User: What is the target?

Expert: It is an Omnitrophica bacterium protein containing a transcriptional coactivator p15 (PC4) C-terminal domain, and the sequence may cover just one domain. The binder is a nanobody. Every structure and binding outcome here comes from computer prediction, with nothing measured.

User: Here is the target sequence: MILDENPKITDGEKLPLDKSLKVLRYRTIKKNAGLGWWSAVVLLEDHEKKQVCFYRWRKKKGDWKRDKKLPFKSSKDWLVIKEAVESFLGGLDEQE

And the starting nanobody: EVQLQASGGGLVQAGGSLRLSCAASRSIFRILAMGWYRQAPGKQRELVASILDDGYTNYPDSVKGRFAISRDNAENTVYLQMNSLKPEDTAVYYCNTLRAGMDDFWGQGTQVTVSS

The two are predicted to dock like this:
């Protein structure tokens, strides 16, 4: 028996991803369905290999289309990205 | 930041027409999508019309065929033509824009009142 520990996945709203990708978990960052903007971090499985990806979708002719995909392949690489982003964003806060 | 100036509301008799406009302030980032929402007292805000940067439009069934959204990209302005107005269309109408960079912005709203 495989129990899904994340019952928060919304049944009425599927992520607009290729059918070959299995979504294990996701967290929406921002969604404006009326204006056709959706971004999320997704834990997915593609041919038995798991990935963490940032996705952004935009509506084109009424359909969600992929606008961006950014995979995160290791926690080590993520730590470098995270530290850089936090440092640079700190500088932007001074502009406000 | 994008500033939104909405106008064109007012009082109109049922069956009449109004045209709303909403101009976005100048922005160095591209405006991707624009739309109109409305909120009657005690009700949730609901989408009335949206238009994407490729020209695709979306309407709920309650206004489809009566309302038409359009945009002037050179002026960063969105319009809502409202025809065959009904008393149930009475609400504050808000424009909303989505800018590149994932920011959205809201106008202050304009009152539309449809008398029977």
């Amino acid at each position: 028996m495989i129990l899904d520990e994340n019952p928060k996945i919304t049944d009425g709203e599927k992520l607009p991803l290729d059918k070959s990708l299995k979504v294990l978990r996701y967290r929406t960052i921002k969604k404006n369905a009326g204006l056709g903007w959706w971004s999320a971090v997704v834990l997915l499985e593609d041919h038995e290999k798991k990935q963490v990806c940032f996705y952004r979708w935009r509506k084109k002719k009424g359909d969600w289309k992929r606008d961006k995909k950014l995979p995160f392949k290791s926690s080590k690489d993520w730590l470098v990205i995270k530290e850089a982003v936090e440092s640079f964003l700190g500088g932007l806060d001074e502009q406000e | 930041e994008v500033q939104l100036q909405a106008s064109g509301g007012g009082l109109v008799q049922a069956g009449g027409s109004l045209r709303l406009s909403c101009a976005a302030s100048r922005s160095i980032f591209r405006i991707l999508a624009m739309g109109w929402y409305r909120q009657a007292p005690g009700k949730q805000r609901e989408l009335v019309a949206s238009i994407l940067d490729d020209g695709y439009t979306n309407y709920p069934d309650s206004v489809k065929g009566r309302f038409a959204i359009s945009r002037d990209n050179a002026e960063n302005t969105v319009y809502l033509q409202m025809n065959s107005l009904k008393p149930e269309d009475t609400a504050v109408y808000y424009c909303n824009t989505l800018r590149a960079g994932m920011d959205d912005f809201w106008g202050q709203g304009t009152q539309v009142t449809v008398s029977s």

Where is the site?

Expert: It spans the target's strand residues I29, K30, N32, G36, W37, S39, R56 through K60 and D67, plus loop residues G34, L35 and K61. Numbering runs sequentially along each chain, with no antibody scheme. Each design is compared with the best so far, called the reference.

User: What do A33V in CDR1 and S50T in CDR2 do together?

Expert: They are predicted to impair binding. Each adds bulk and a branch near the backbone, but neither this design nor the start docks reliably, so contacts offer no explanation. The start remains the reference.

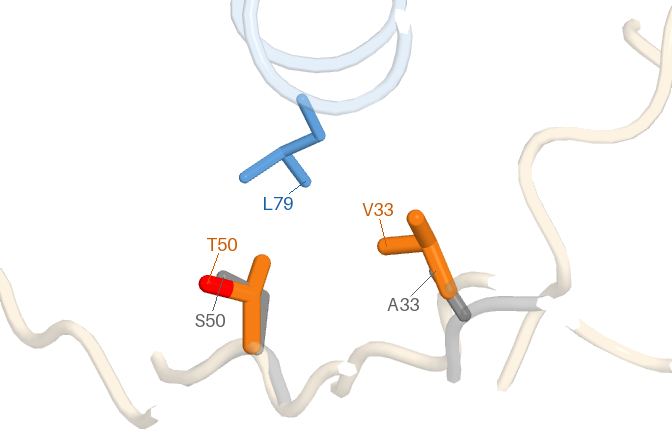
A33V and S50T near target L79, with the old binder overlaid on the new pose; close-ups show old side chains in gray, new ones in orange and target residues in blue. Each close-up shows one of several predicted models, with close polar atoms joined by dashes; the text follows the consensus of the predictions, so the two can differ.

User: What about N96Y with D104Q, both in CDR3?

Expert: This design scores below the reference and is dropped. It adds an aromatic ring and removes a negative charge, but its placement is too uncertain to blame either.

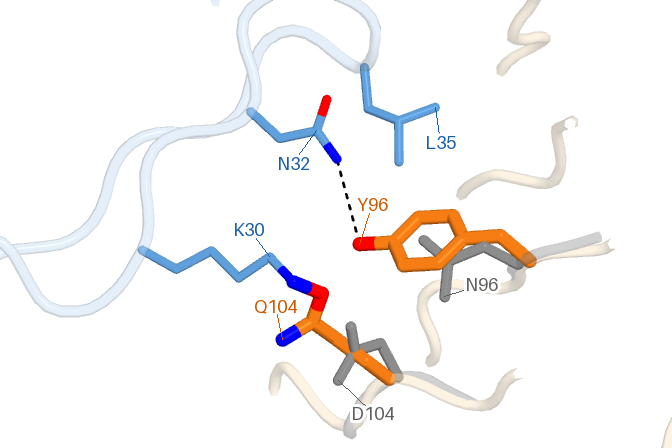
N96Y and D104Q near target K30, N32 and L35, with the old binder overlaid on the new pose.

User: And N96S alone?

Expert: It is predicted to be tolerated, scoring about level with the start. One polar side chain replaces a larger one, the docking stays unresolved, and the reference is unchanged.

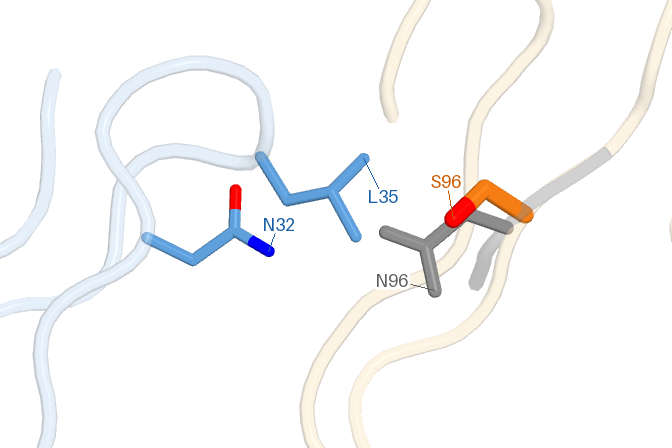
N96S beside target N32 and L35.

User: How does D104Y fare?

Expert: Computed binding goes down, so D104 stays. Losing an acid could be costly against a target rich in lysine and arginine, though there is no dependable structure of the complex to confirm that.

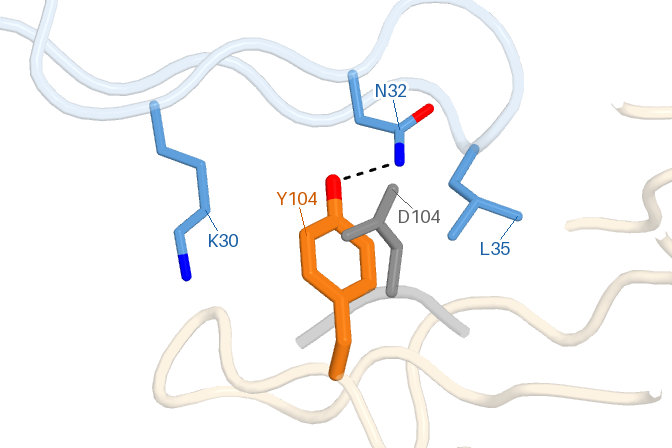
D104Y beside target K30, N32 and L35.

User: What happens with R99D in CDR3?

Expert: It is predicted to improve binding and becomes the reference. The nanobody now settles into a credible position, yet D99 has no lasting contact with the target. The benefit may be indirect: reversing the charge could ease repulsion from this basic surface or alter the loop's shape.

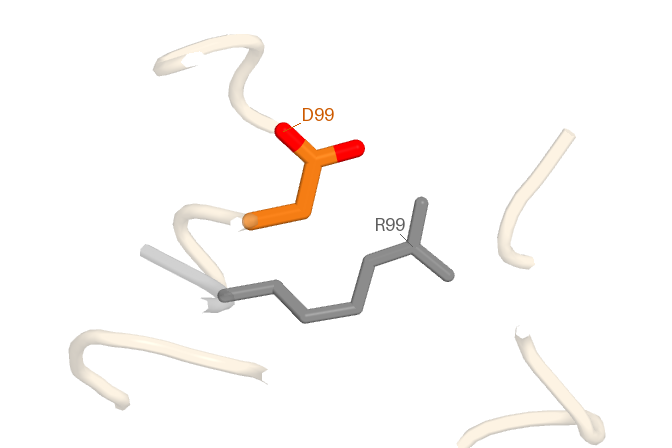
R99D, with no target residue near enough to draw.

User: What does L52Q do in CDR2?

Expert: It scores above the reference and is carried forward with R99D. The leucine rests against target W37, R58 and K60. Glutamine still lies against R58, and also hydrogen bonds to it and to the backbone of target K59. An amide probably suits this polar spot because it can both donate and accept hydrogen bonds.

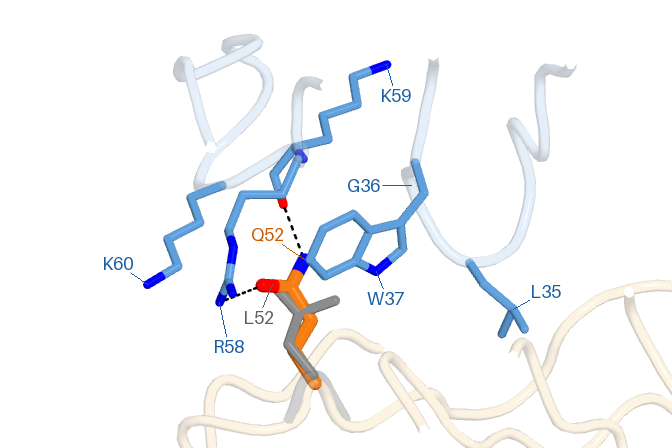
L52Q among target L35, G36, W37, R58, K59 and K60.

User: How about Y56R, also in CDR2?

Expert: It is predicted to be severely damaging and is rejected. The tyrosine lies along target K60 and K61 and hydrogen bonds to the K61 backbone. Arginine keeps touching K60 and bonds to the K59 backbone, but brings positive charge close to target R58. Binder Q52 switches partners to target L35 and W37, and binder D54 loses its salt bridge to K60. Repulsion and the missing ring are plausible causes.

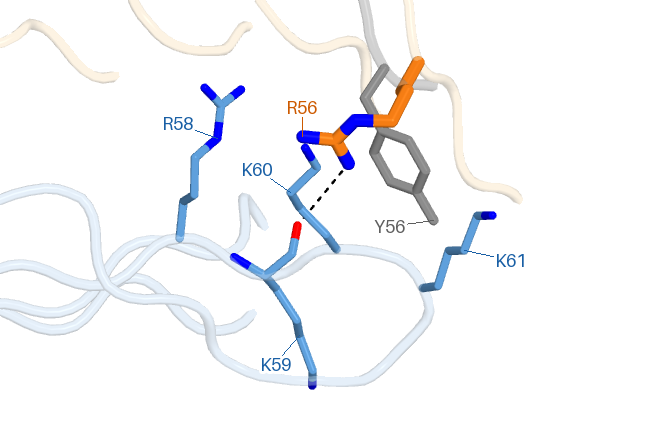
Y56R beside target R58, K59, K60 and K61.

User: What if Q52E is combined with T97G in CDR3?

Expert: Computed binding goes down sharply, and neither is kept. In the reference, Q52 bonds to target R58 and K59, while T97 only grazes target L35. The new design cannot be placed reliably. Glutamate might seem suited to a basic patch, but it cannot donate hydrogen bonds as the amide does, and glycine may loosen CDR3. Either could be responsible.

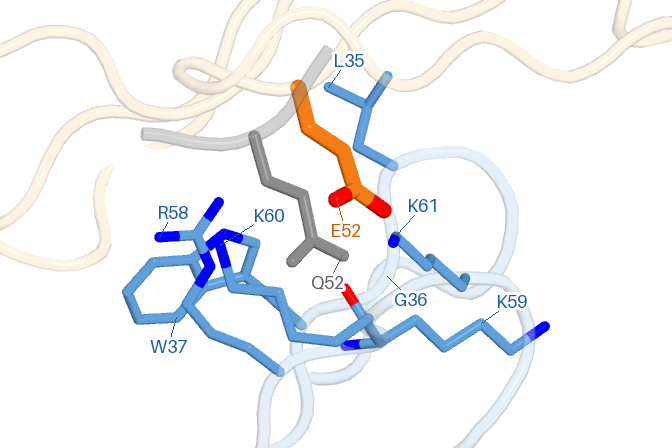
Q52E among target L35, G36, W37 and R58 through K61.

User: What about D54N in CDR2?

Expert: This design scores far below the reference, so D54 stays. The aspartate forms salt bridges with target R58 and K60, whereas asparagine manages only a hydrogen bond to R58. The two side chains are almost the same shape, which points to the negative charge as what matters here.

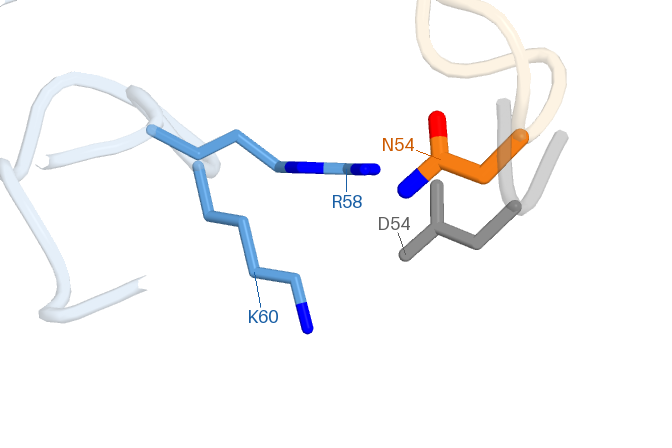
D54N beside target R58 and K60.

User: And N96Y paired with D103S in CDR3?

Expert: The pair is predicted to impair binding and is set aside. Binder N96 only brushes target N32 and L35, while tyrosine hydrogen bonds to the first and leans on the second. Serine, however, gives up the salt bridge from binder D103 to target K30, and the hydrogen bonds from binder Q52 to R58 and binder G101 to K30 also disappear. These losses may outweigh the gains, though the substitutions cannot be judged separately.

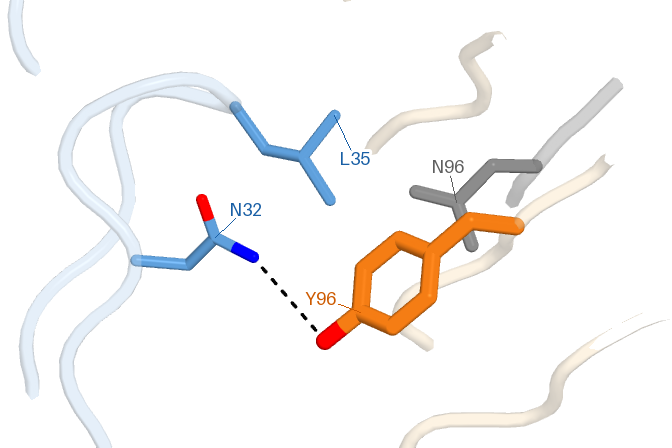
N96Y beside target N32 and L35.

User: How does L98M in CDR3 compare?

Expert: It scores below the reference, and leucine stays. L98 sits against target N32 and W37. Methionine keeps both and reaches target K30, but the backbone of binder G101 loses its hydrogen bond to that lysine. Perhaps the branched leucine holds the loop better than a flexible chain does; the contacts alone do not settle it.

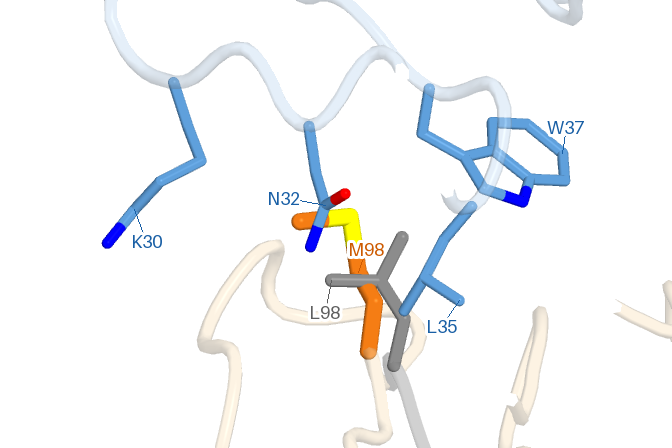
L98M among target K30, N32, L35 and W37.

User: What do Y56W and N96L do together?

Expert: They are predicted to be tolerated, with no real gain, so the reference stands. Tryptophan covers target K60 and K61 as tyrosine does, without the backbone hydrogen bond. L96 makes firmer contact with target L35 than asparagine does, while binder Q52 loses its bond to R58. Gains and losses may cancel, but the result suggests that an aromatic face against the lysines' hydrocarbon stems is what position 56 needs.

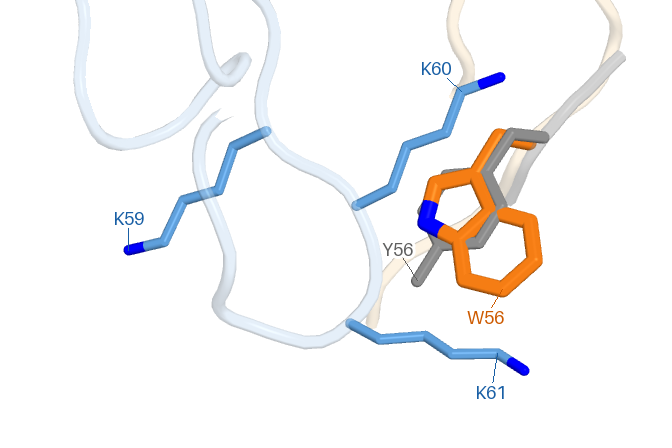
Y56W beside target K59, K60 and K61.

User: What about A33L in CDR1?

Expert: Computed binding goes down, and alanine is retained. A33 touches target L35, and leucine extends to target W37 too. New contacts form elsewhere, but binder Q52 loses its hydrogen bond to target R58, and binder D54 its salt bridge to the same arginine. The extra bulk seems to shift the interface at CDR2's expense.

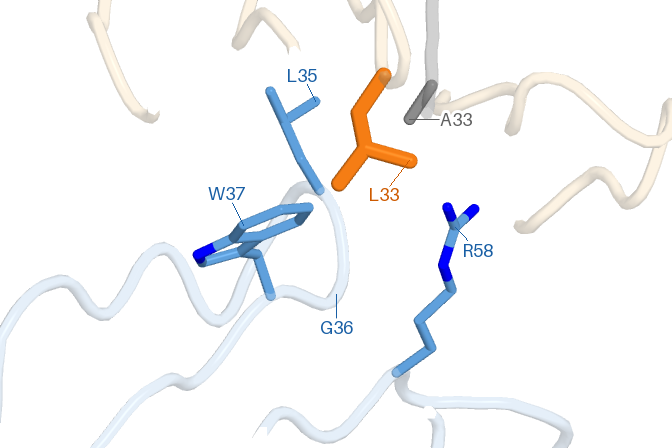
A33L among target L35, G36, W37 and R58.

User: What happens with L32W in CDR1 and A100Y in CDR3?

Expert: Together they are predicted to be advantageous, and this design becomes the reference. Binder L32 contacts target W37 and R56. Tryptophan keeps those, spreads over G36, R58 and D67, and hydrogen bonds to the L35 backbone. Binder A100 offers a backbone hydrogen bond to target R56, whereas tyrosine lies against R56 and hydrogen bonds to R58.

Elsewhere, binder D104 gains a salt bridge to target K30 and binder M102 reaches target I29, although D54 lets go of R58. Broad rings with polar groups plausibly suit the flat faces of arginine and tryptophan, but neither substitution can be credited alone.

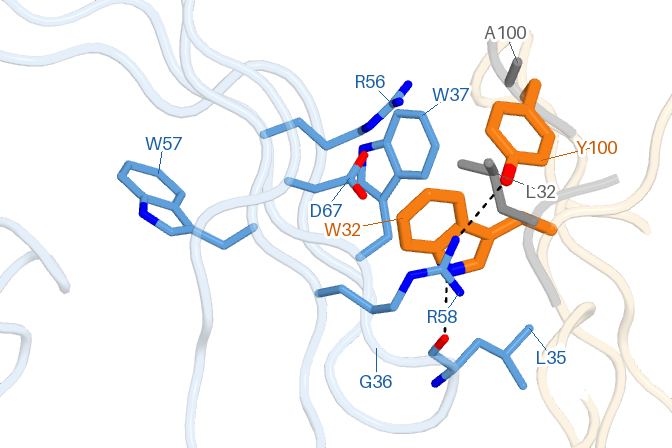
L32W and A100Y among target L35, G36, W37, R56, W57, R58 and D67.

User: How about M102W with D104M in CDR3?

Expert: This pair is predicted to impair binding and is not adopted. Binder M102 lies across target I29, K30 and W37, of which tryptophan keeps only W37. Binder D104 has a salt bridge to K30 and a hydrogen bond to target N32, while methionine merely skims N32 and L35. Both lose contacts, and the result fits the earlier setbacks on replacing D104.

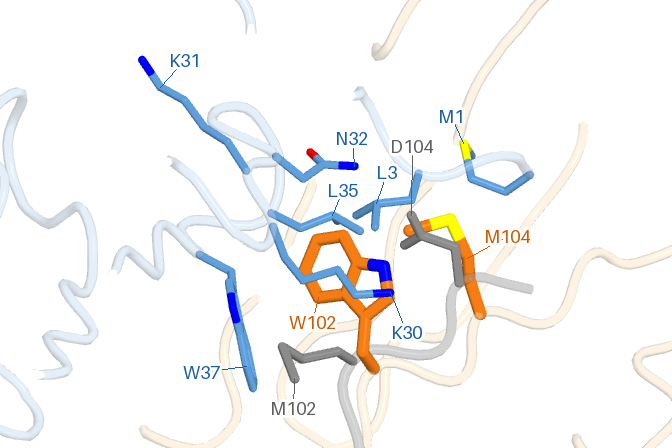
M102W and D104M near target K30, K31, N32, L35 and W37.

User: And Y56Q with M102D?

Expert: The design scores far below the reference, which stays in place. Glutamine removes the ring lying on target K60 and K61, and aspartate puts a charge where methionine meets target I29, K30 and W37. No trustworthy docking remains. Lost nonpolar contact is a likely cause, though each substitution's share is unknown.

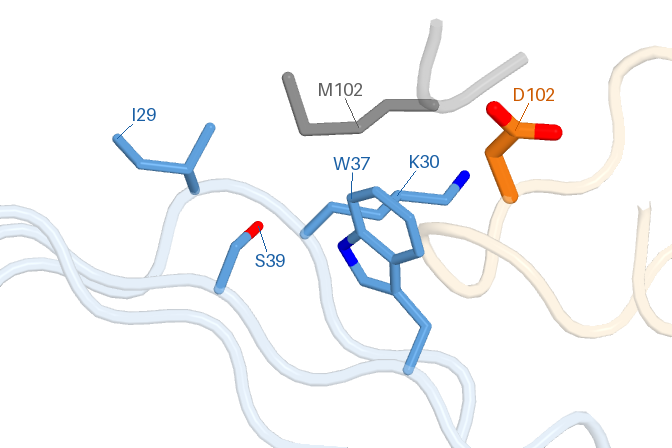
M102D near target I29, K30, W37 and S39, with the variant overlaid on the earlier design's pose.

User: Which design is best overall?

Expert: The one carrying R99D, L52Q, L32W and A100Y. Its predicted binding is far above that of the start, with moderate confidence in the modelled interface.

Its sequence is: EVQLQASGGGLVQAGGSLRLSCAASRSIFRIWAMGWYRQAPGKQRELVASIQDDGYTNYPDSVKGRFAISRDNAENTVYLQMNSLKPEDTAVYYCNTLDYGMDDFWGQGTQVTVSS

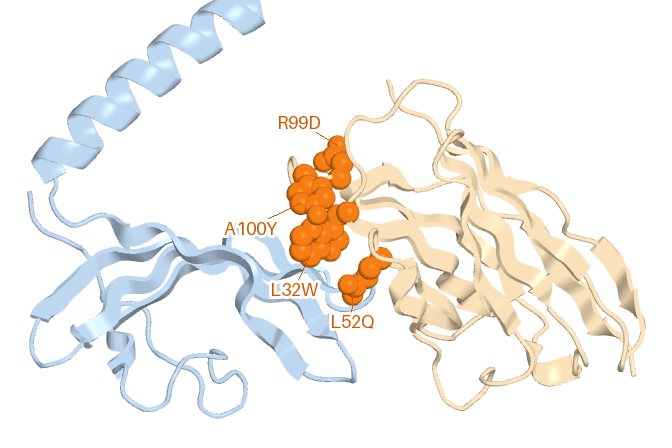
The whole final complex, with the target in pale blue, the binder in pale orange and side chains that differ from the start as orange spheres.

User: So what does this target want from a binder?

Expert: The predictions favor acids facing its positive charges: binder D54 at target K60, D53 at R58 and D104 at K30. Aspartate is also preferred to arginine at binder position 99, even without direct contact.

They favor aromatic rings along the target's long basic side chains, with binder W32 and Y100 around R56 and R58, and tyrosine or perhaps tryptophan at position 56 against K60 and K61. Binder Q52 supplies an amide for target R58 and the K59 backbone. The target's hydrophobic I29, L35 and W37 are covered by binder M102, L98 and a small A33, while binder L47 and S50 meet target G34.

The predictions argue against positive charge near target R58, removing the acids at binder positions 54 and 104, enlarging A33 and replacing L98 with methionine. Designs that replace M102 also fare worse, though always with a second substitution. Extra contact at one position is not enough when it costs salt bridges or hydrogen bonds nearby.